# Side-chain swaps at a nanobody interface

The target is a MazG-like nucleotide pyrophosphohydrolase family protein from Alphaproteobacteria.

Target sequence: MREAAAEQVDQEILEEKAASLTRAGRRVETALKAIRAYDAGEQPDADRGELLDEAARAVWALLIQRELCGFRDEKRTIEQYDIPRDVMVRVGRI

Starting nanobody, numbered sequentially rather than by an antibody scheme: QVQLVETGGGLVQPGGSLRLSCTASGFTFSRYHMTWYRQAPGKQRELVAVINSGGDTTNYTDSVRGRFTISRDNTKNMVYLQMNSLKPEDTAVYYCNVWMQNSWGQGTQVTVSS

Predicted starting complex, target first:
């Protein structure tokens, strides 16, 4: 009874961590889509530097959240999302 | 080259407090996110806390959230870790670092014991 209730709470905590990682990944995808749309001429009033900065912030948040959850997979994550070089040079800085 | 010097460790009783300091040099400190890591004997080094370059965004590993506070002073090239409500499981060597860099200082020992 109490062991089953404790396991229920632990499962809910793991589910929230997974949801948090999913949200962080979606933020990266959205930011990268915005850069691609700009590069295709679909956002003529946007500032590419601001799009790069948002993408870099999203990538930083994702990589940090993964490491805080115990993963050591930064290189694989960068490759999985196909994060551009001009985004990556901004990650970890301003 | 990047140099990082950690200070402020020591022996404290459970429930005690310590403030760690990190002096950074060899790079443009205000442009980089900073981290604290810790390593207990026989364990892998783990990320404890992060702070962005501007100092307005922080995050923590779950086991220290609400007890530890990371801060920085960009005019002094310093990063701090205020550690409150210390527990025996916080015993480790603590390191500051530039995020995603592989340049480590000597660390500072924190021991929490009765």
């Amino acid at each position: 009874m109490r062991e089953a209730a404790a396991e229920q709470v632990d499962q809910e905590i793991l589910e929230e961590k997974a949801a948090s990682l999913t949200r962080a990944g979606r933020r990266v995808e959205t930011a990268l889509k915005a850069i691609r749309a700009y590069d295709a001429g679909e956002q003529p009033d946007a500032d590419r530097g601001e799009l790069l900065d948002e993408a870099a912030r999203a990538v930083w948040a994702l990589l940090i959240q993964r490491e805080l959850c115990g993963f050591r997979d930064e290189k694989r994550t960068i490759e999985q999302y196909d994060i551009p070089r001009d985004v990556m040079v901004r990650v970890g800085r301003i | 080259q990047v140099q990082l010097v950690e200070t402020g460790g020591g022996l404290v009783q459970p429930g005690g407090s310590l403030r760690l300091s990190c002096t950074a040099s060899g790079f443009t400190f205000s442009r980089y996110h900073m981290t604290w890591y810790r390593q207990a004997p026989g364990k892998q080094r783990e990320l404890v806390a992060v702070i962005n370059s501007g100092g307005d965004t922080t995050n923590y590993t779950d086991s220290v959230r609400g007890r530890f506070t990371i801060s920085r002073d960009n005019t002094k090239n310093m990063v701090y870790l205020q550690m409150n409500s210390l527990k025996p499981e916080d015993t480790a060597v603590y390191y500051c670092n530039v995020w995603m860099q592989n340049s480590w200082g000597q660390g500072t020992q924190v021991t929490v014991s009765s």

Every structure and binding outcome here comes from computation, not measurement.

## 1. H33Q and N59H

Swapping H33Q in CDR1 and N59H in CDR2 weakens predicted binding. Q33 still lies against target W60 and adds a hydrogen bond to it, but loses the packing and backbone hydrogen bond with target G92. H59 keeps touching target L68 but drops the hydrogen bond to target Q65. Either loss could be responsible, and the starting nanobody remains the incumbent, the best design so far.

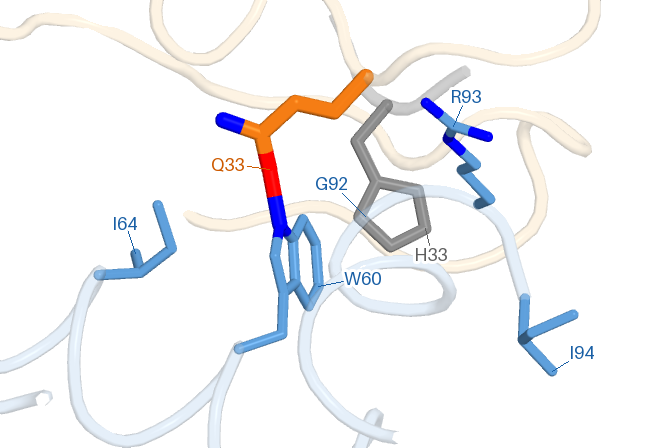
H33Q near target W60 and G92, with the old side chain gray, the new one orange and target residues blue. Here and below, any dashes link polar atoms that lie close in one sampled model; the text follows the consensus of the predictions, so the two can differ.

## 2. W99I

With W99I in CDR3, the design ranks worse. The tryptophan spans target W60, L63, I64, V91 and G92, a broad nonpolar patch. Isoleucine is probably too small to cover it, although this variant cannot be placed reliably on the target.

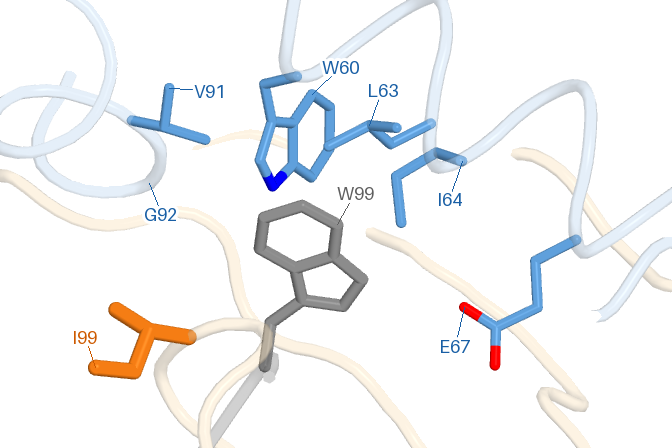
W99I among target W60, L63, I64 and V91.

## 3. R31I and H33N

The CDR1 pair R31I and H33N is expected to give a stronger binder, and becomes the incumbent. N33 preserves histidine's packing against target W60 and G92, along with the backbone hydrogen bond to G92. I31 gives up arginine's packing and backbone bond with target I94 and only grazes that loop. No new contact explains the gain, and neither swap can be credited alone.

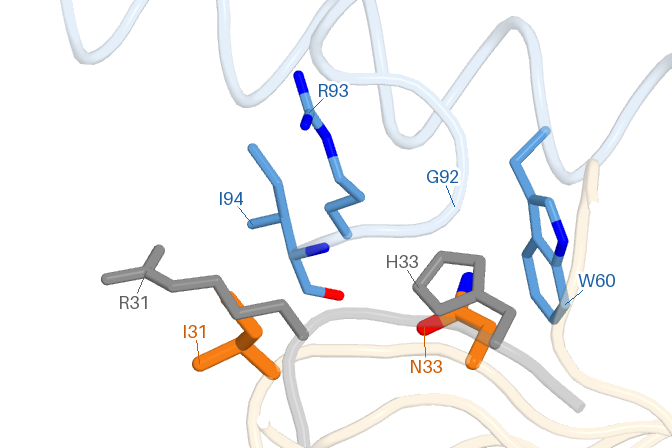
R31I and H33N beside target W60, G92, R93 and I94.

## 4. N33D

Predicted binding is far weaker with N33D. No trustworthy bound arrangement emerges, so the new contacts are unknown. Aspartate is nearly the shape of asparagine, which suggests that the trouble is a negative charge stripped of water against target W60 and G92.

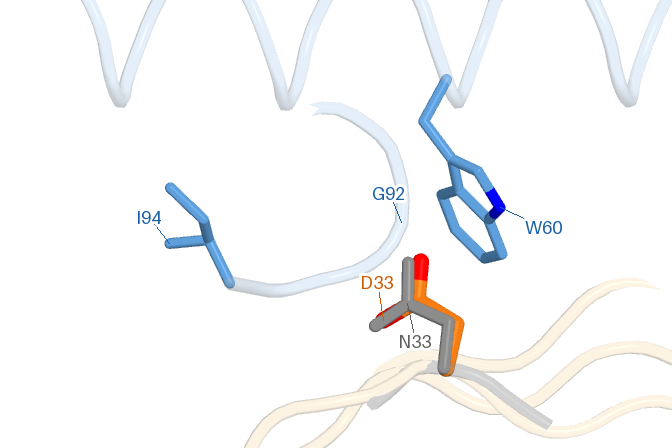
N33D overlaid on the earlier design's pose, near target W60, G92 and I94.

## 5. W99L

The W99L design ranks far worse than the incumbent. Its placement on the target is uncertain. Leucine is hydrophobic, but like isoleucine it lacks the wide, flat ring that reaches from target W60 to V91, so size and shape probably matter here.

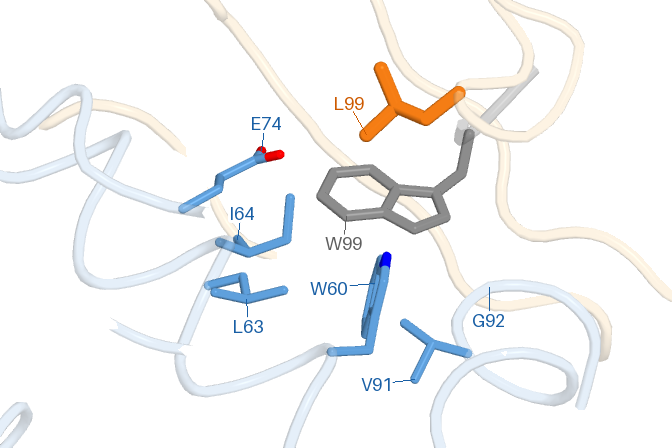
W99L superimposed on the earlier design's pose, among target W60, L63, I64 and V91.

## 6. M100R

M100R in CDR3 makes predicted binding stronger and is carried forward. Methionine only brushes target V91, whereas arginine rests against target E74 and forms a salt bridge with it. This charge pairing likely outweighs the loss of a hydrogen bond between binder Q44 and target R72.

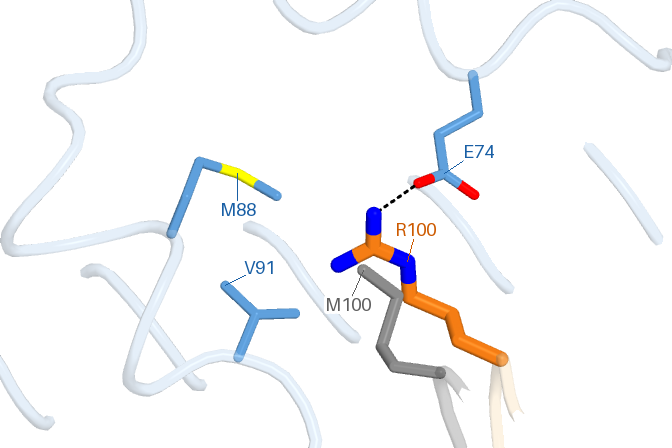
M100R with target E74, M88 and V91.

## 7. I51W

A weaker binder is expected from I51W in CDR2. Isoleucine has marginal contact with target W60, and tryptophan finds no stable partner. Nearby, binder N52 trades packing for a hydrogen bond with target W60, while binder N59 gains contact with target I64 but loses its bond to Q65. The added bulk may act indirectly by shifting CDR2.

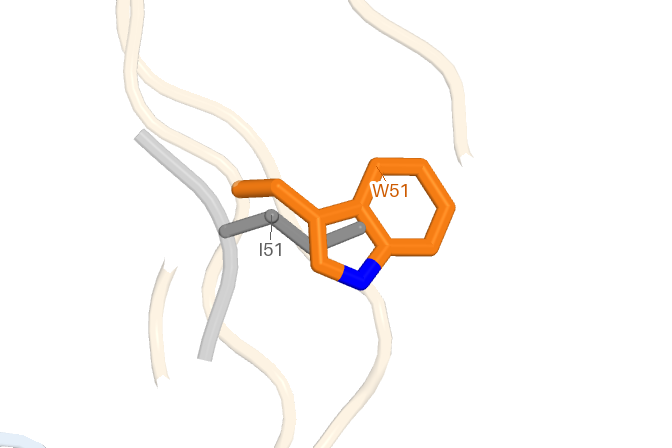
I51W, with no target residue close enough to draw.

## 8. V50F and W99L

Combining V50F in CDR2 with W99L ranks far worse. The original residues both press against target W60 and I64, and the variant yields no dependable complex. W99L already carries a large penalty alone, so this design says little about phenylalanine at position 50.

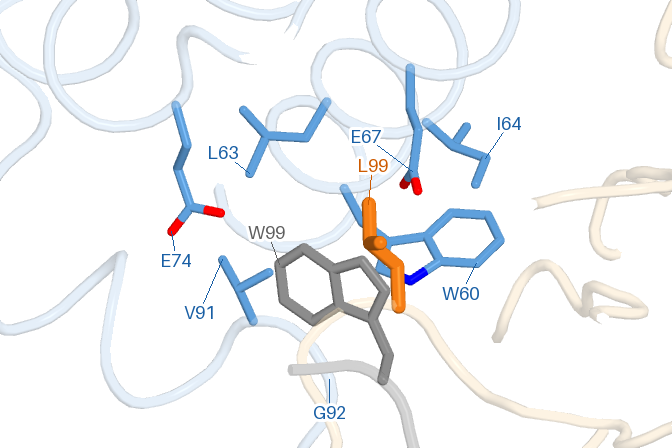
W99L surrounded by target W60, L63, I64 and V91.

## 9. W99I and R100K

Predicted binding is weaker with W99I and R100K together. I99 reaches target W60, I64 and G92 but no longer L63 or V91. K100 leaves target E74, instead touching target V89 and V91 and hydrogen bonding to the backbone of M88 and V89. Binder Q44 gains contacts with target R72, while binder N52 stops packing against target W60. Keeping a positive charge does not guarantee keeping a salt bridge.

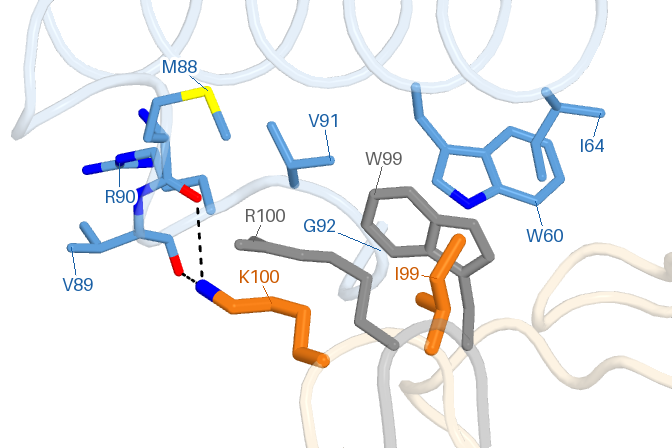
W99I and R100K near target W60, I64, M88, V89 and V91.

## 10. N59V

N59V is expected to make a far weaker binder. Valine touches target I64 instead of L68, and its side chain cannot hydrogen bond to target Q65. The salt bridge from binder D62 to target K17 also disappears. A small nonpolar contact seems a poor exchange for these polar links.

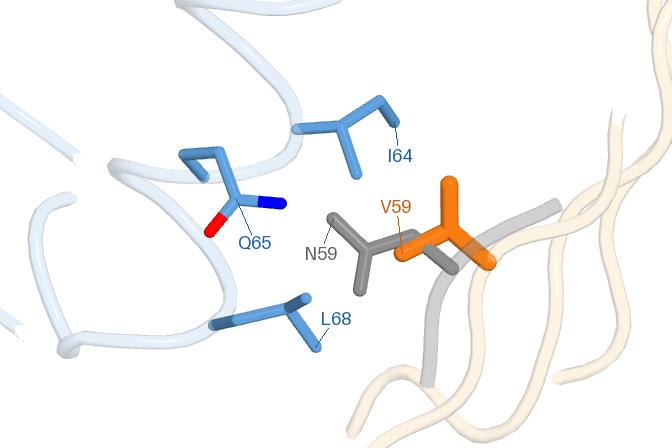
N59V beside target I64, Q65 and L68.

## 11. I31L

With I31L the design ranks about the same, and the incumbent keeps I31. Both isomers merely skim target G92, R93 and I94, consistent with a peripheral position where branching matters little.

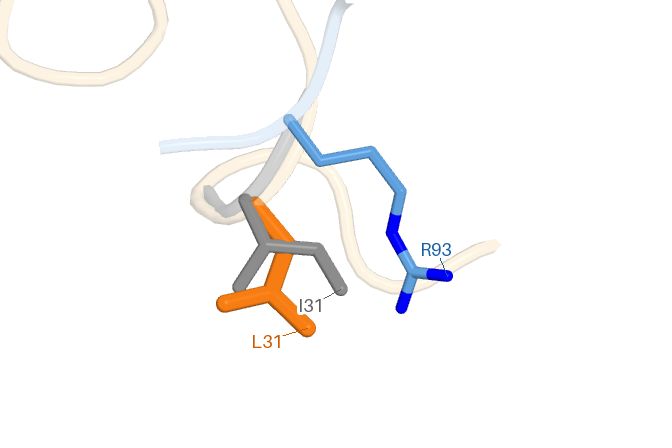
I31L next to target R93.

## 12. N33K and N52F

Pairing N33K with N52F in CDR2 leaves predicted binding far weaker. K33 retains asparagine's contacts and adds hydrogen bonds to the backbone of target R93 and I94, while F52 still meets target W60. Binder Q44 gains a bond to target R72, but binder N59 loses its bond to target Q65. That loss, crowding or partial burial of lysine's charge could outweigh the additions.

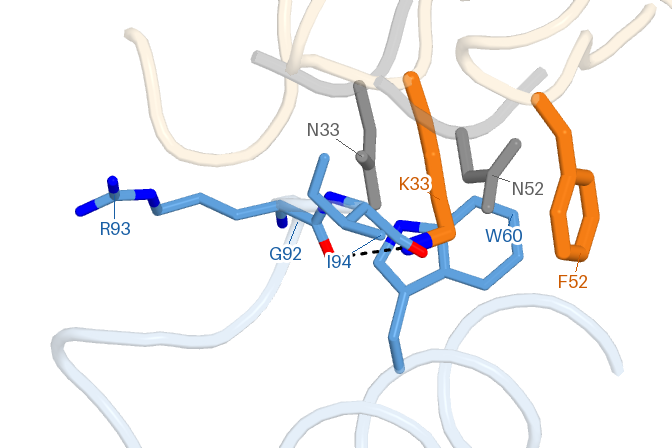
N33K and N52F with target W60, G92, R93 and I94.

## 13. Y32Q and V50Y

The design carrying Y32Q in CDR1 and V50Y ranks far worse. Q32 largely lets go of target R93. Y50 extends valine's contacts to target L68, and the binder's framework gains contacts with target I64 and R72. However, binder N52 loses its packing against target W60, and binder N59 its bond to target Q65. The large ring may displace its CDR2 neighbours, though its effect is not isolated.

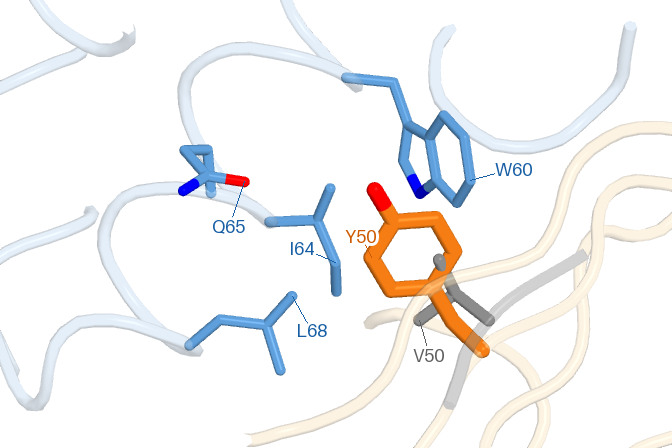
V50Y against target W60, I64, Q65 and L68.

## 14. V50M and T57Y

Two CDR2 swaps, V50M and T57Y, weaken predicted binding. M50 keeps valine's contacts with target W60 and I64. Y57 settles against that same tryptophan, which threonine hardly reaches, and binder L47 picks up target I64. The added packing leaves the decline unexplained.

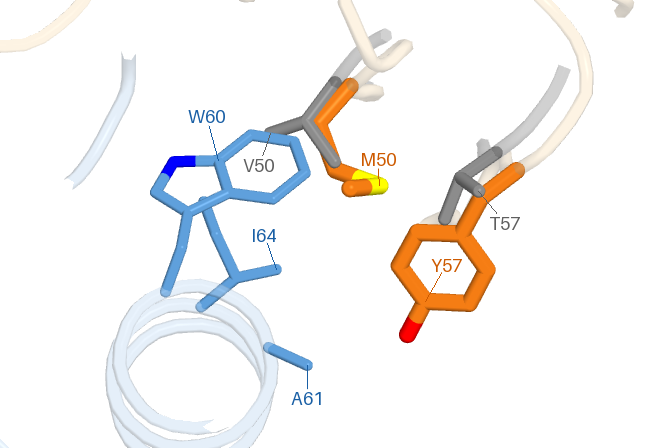
V50M and T57Y near target W60, A61 and I64.

## 15. N59E

N59E ranks worse than the incumbent. Glutamate maintains a hydrogen bond to target Q65 but leans on target I64 rather than L68. The bond alone is apparently insufficient, and asparagine's shorter reach or neutrality may also count.

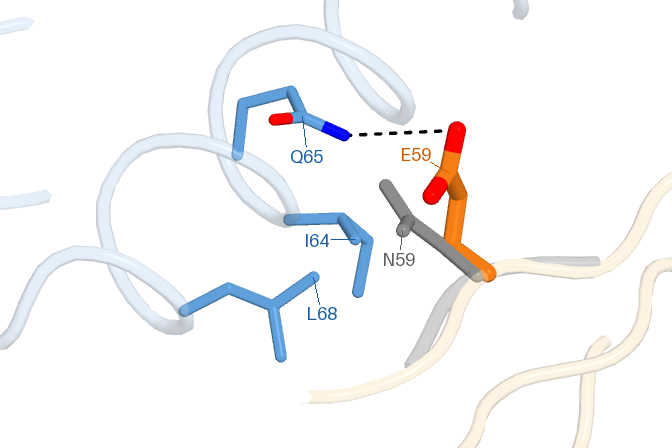
N59E alongside target I64, Q65 and L68.

## 16. I31S and Y32N

Predicted binding is stronger with I31S and Y32N, and both enter the incumbent. Position 31 stays peripheral, and N32 gives up tyrosine's packing against target R93, leaving both new residues in faint contact with target G92 and R93. Small polar side chains may suit this edge, but the contacts do not account for the improvement.

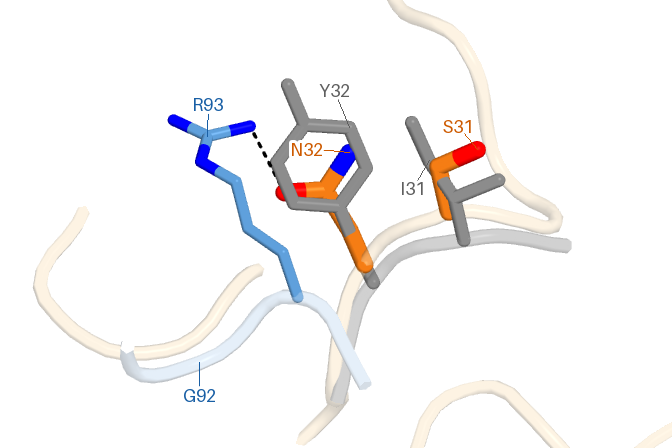
I31S and Y32N by target G92 and R93.

## 17. N33Q and N59K

A far weaker binder is expected from N33Q with N59K. Q33 holds the existing contacts and adds a hydrogen bond to target W60. K59 abandons target Q65 and L68 for W60 and I64, bringing a charged residue to a nonpolar surface. Position 59 is the likelier cause, although the swaps are not separated.

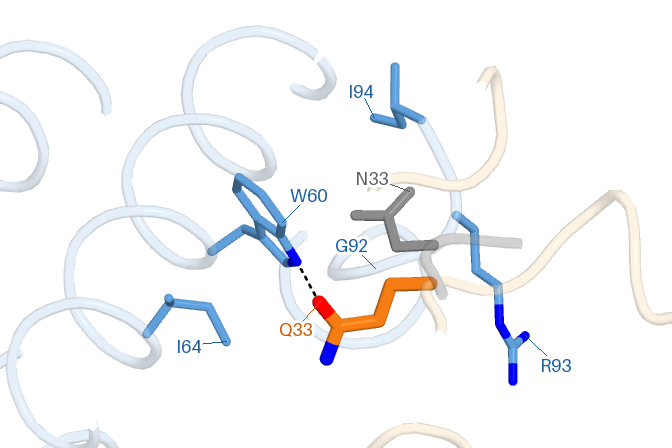
N33Q near target W60, I64 and G92.

## 18. N32A and S53Y

With N32A and the CDR2 swap S53Y, the design ranks far worse. A32 now sits against target I94, while Y53 makes no lasting contact where serine lightly met target R93 and I94. Binder N33 loses its backbone hydrogen bond to target G92, suggesting that CDR1 has slipped along the target loop.

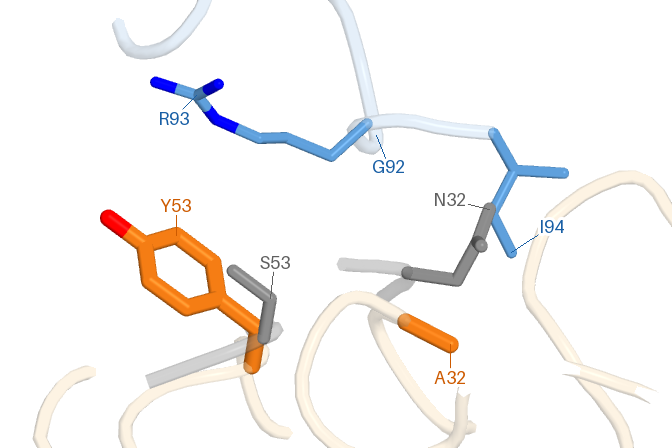
N32A and S53Y with target G92, R93 and I94.

## The final design and what the target wants

Design 16 is the overall best, with far stronger predicted binding than the start and a confidently modelled interface. Its net swaps are R31S, Y32N, H33N and M100R.

Final sequence: QVQLVETGGGLVQPGGSLRLSCTASGFTFSSNNMTWYRQAPGKQRELVAVINSGGDTTNYTDSVRGRFTISRDNTKNMVYLQMNSLKPEDTAVYYCNVWRQNSWGQGTQVTVSS

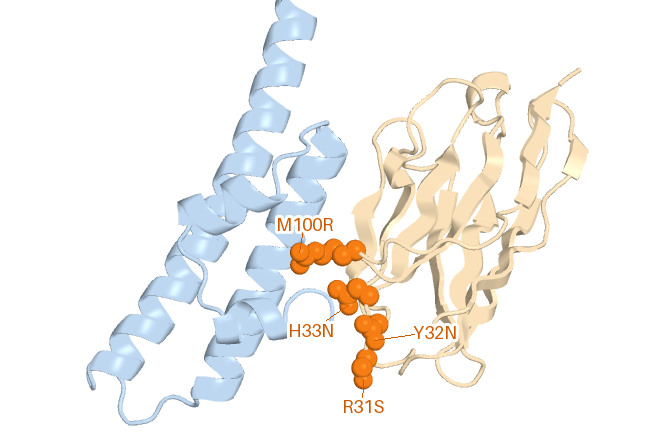
The whole final complex, with the target pale blue, the binder pale orange and side chains that differ from the start as orange spheres.

The predictions favor tryptophan at binder position 99, covering the nonpolar patch of target W60, L63, I64, V91 and G92. Compact binder residues V50 and N52 also meet target W60. In the framework, Y37 hydrogen bonds to target E67 and L47 lies against target I64, E67 and L68, though neither is tested by a swap.

Around this core, the predictions favor specific polar partners: a small, neutral N33 whose backbone bonds to target G92, N59 engaging target Q65 and L68, and R100 pairing with target E74. Small polar residues at binder positions 31 and 32 are favored together, despite little contact.

They disfavor smaller aliphatic residues at binder position 99, a negative charge at 33, the tested replacements of N59 and extra bulk in CDR2, although much of the evidence on bulk comes from paired swaps. Added contacts often accompany weaker predicted binding, especially when the existing bonds to target Q65 or G92 are lost.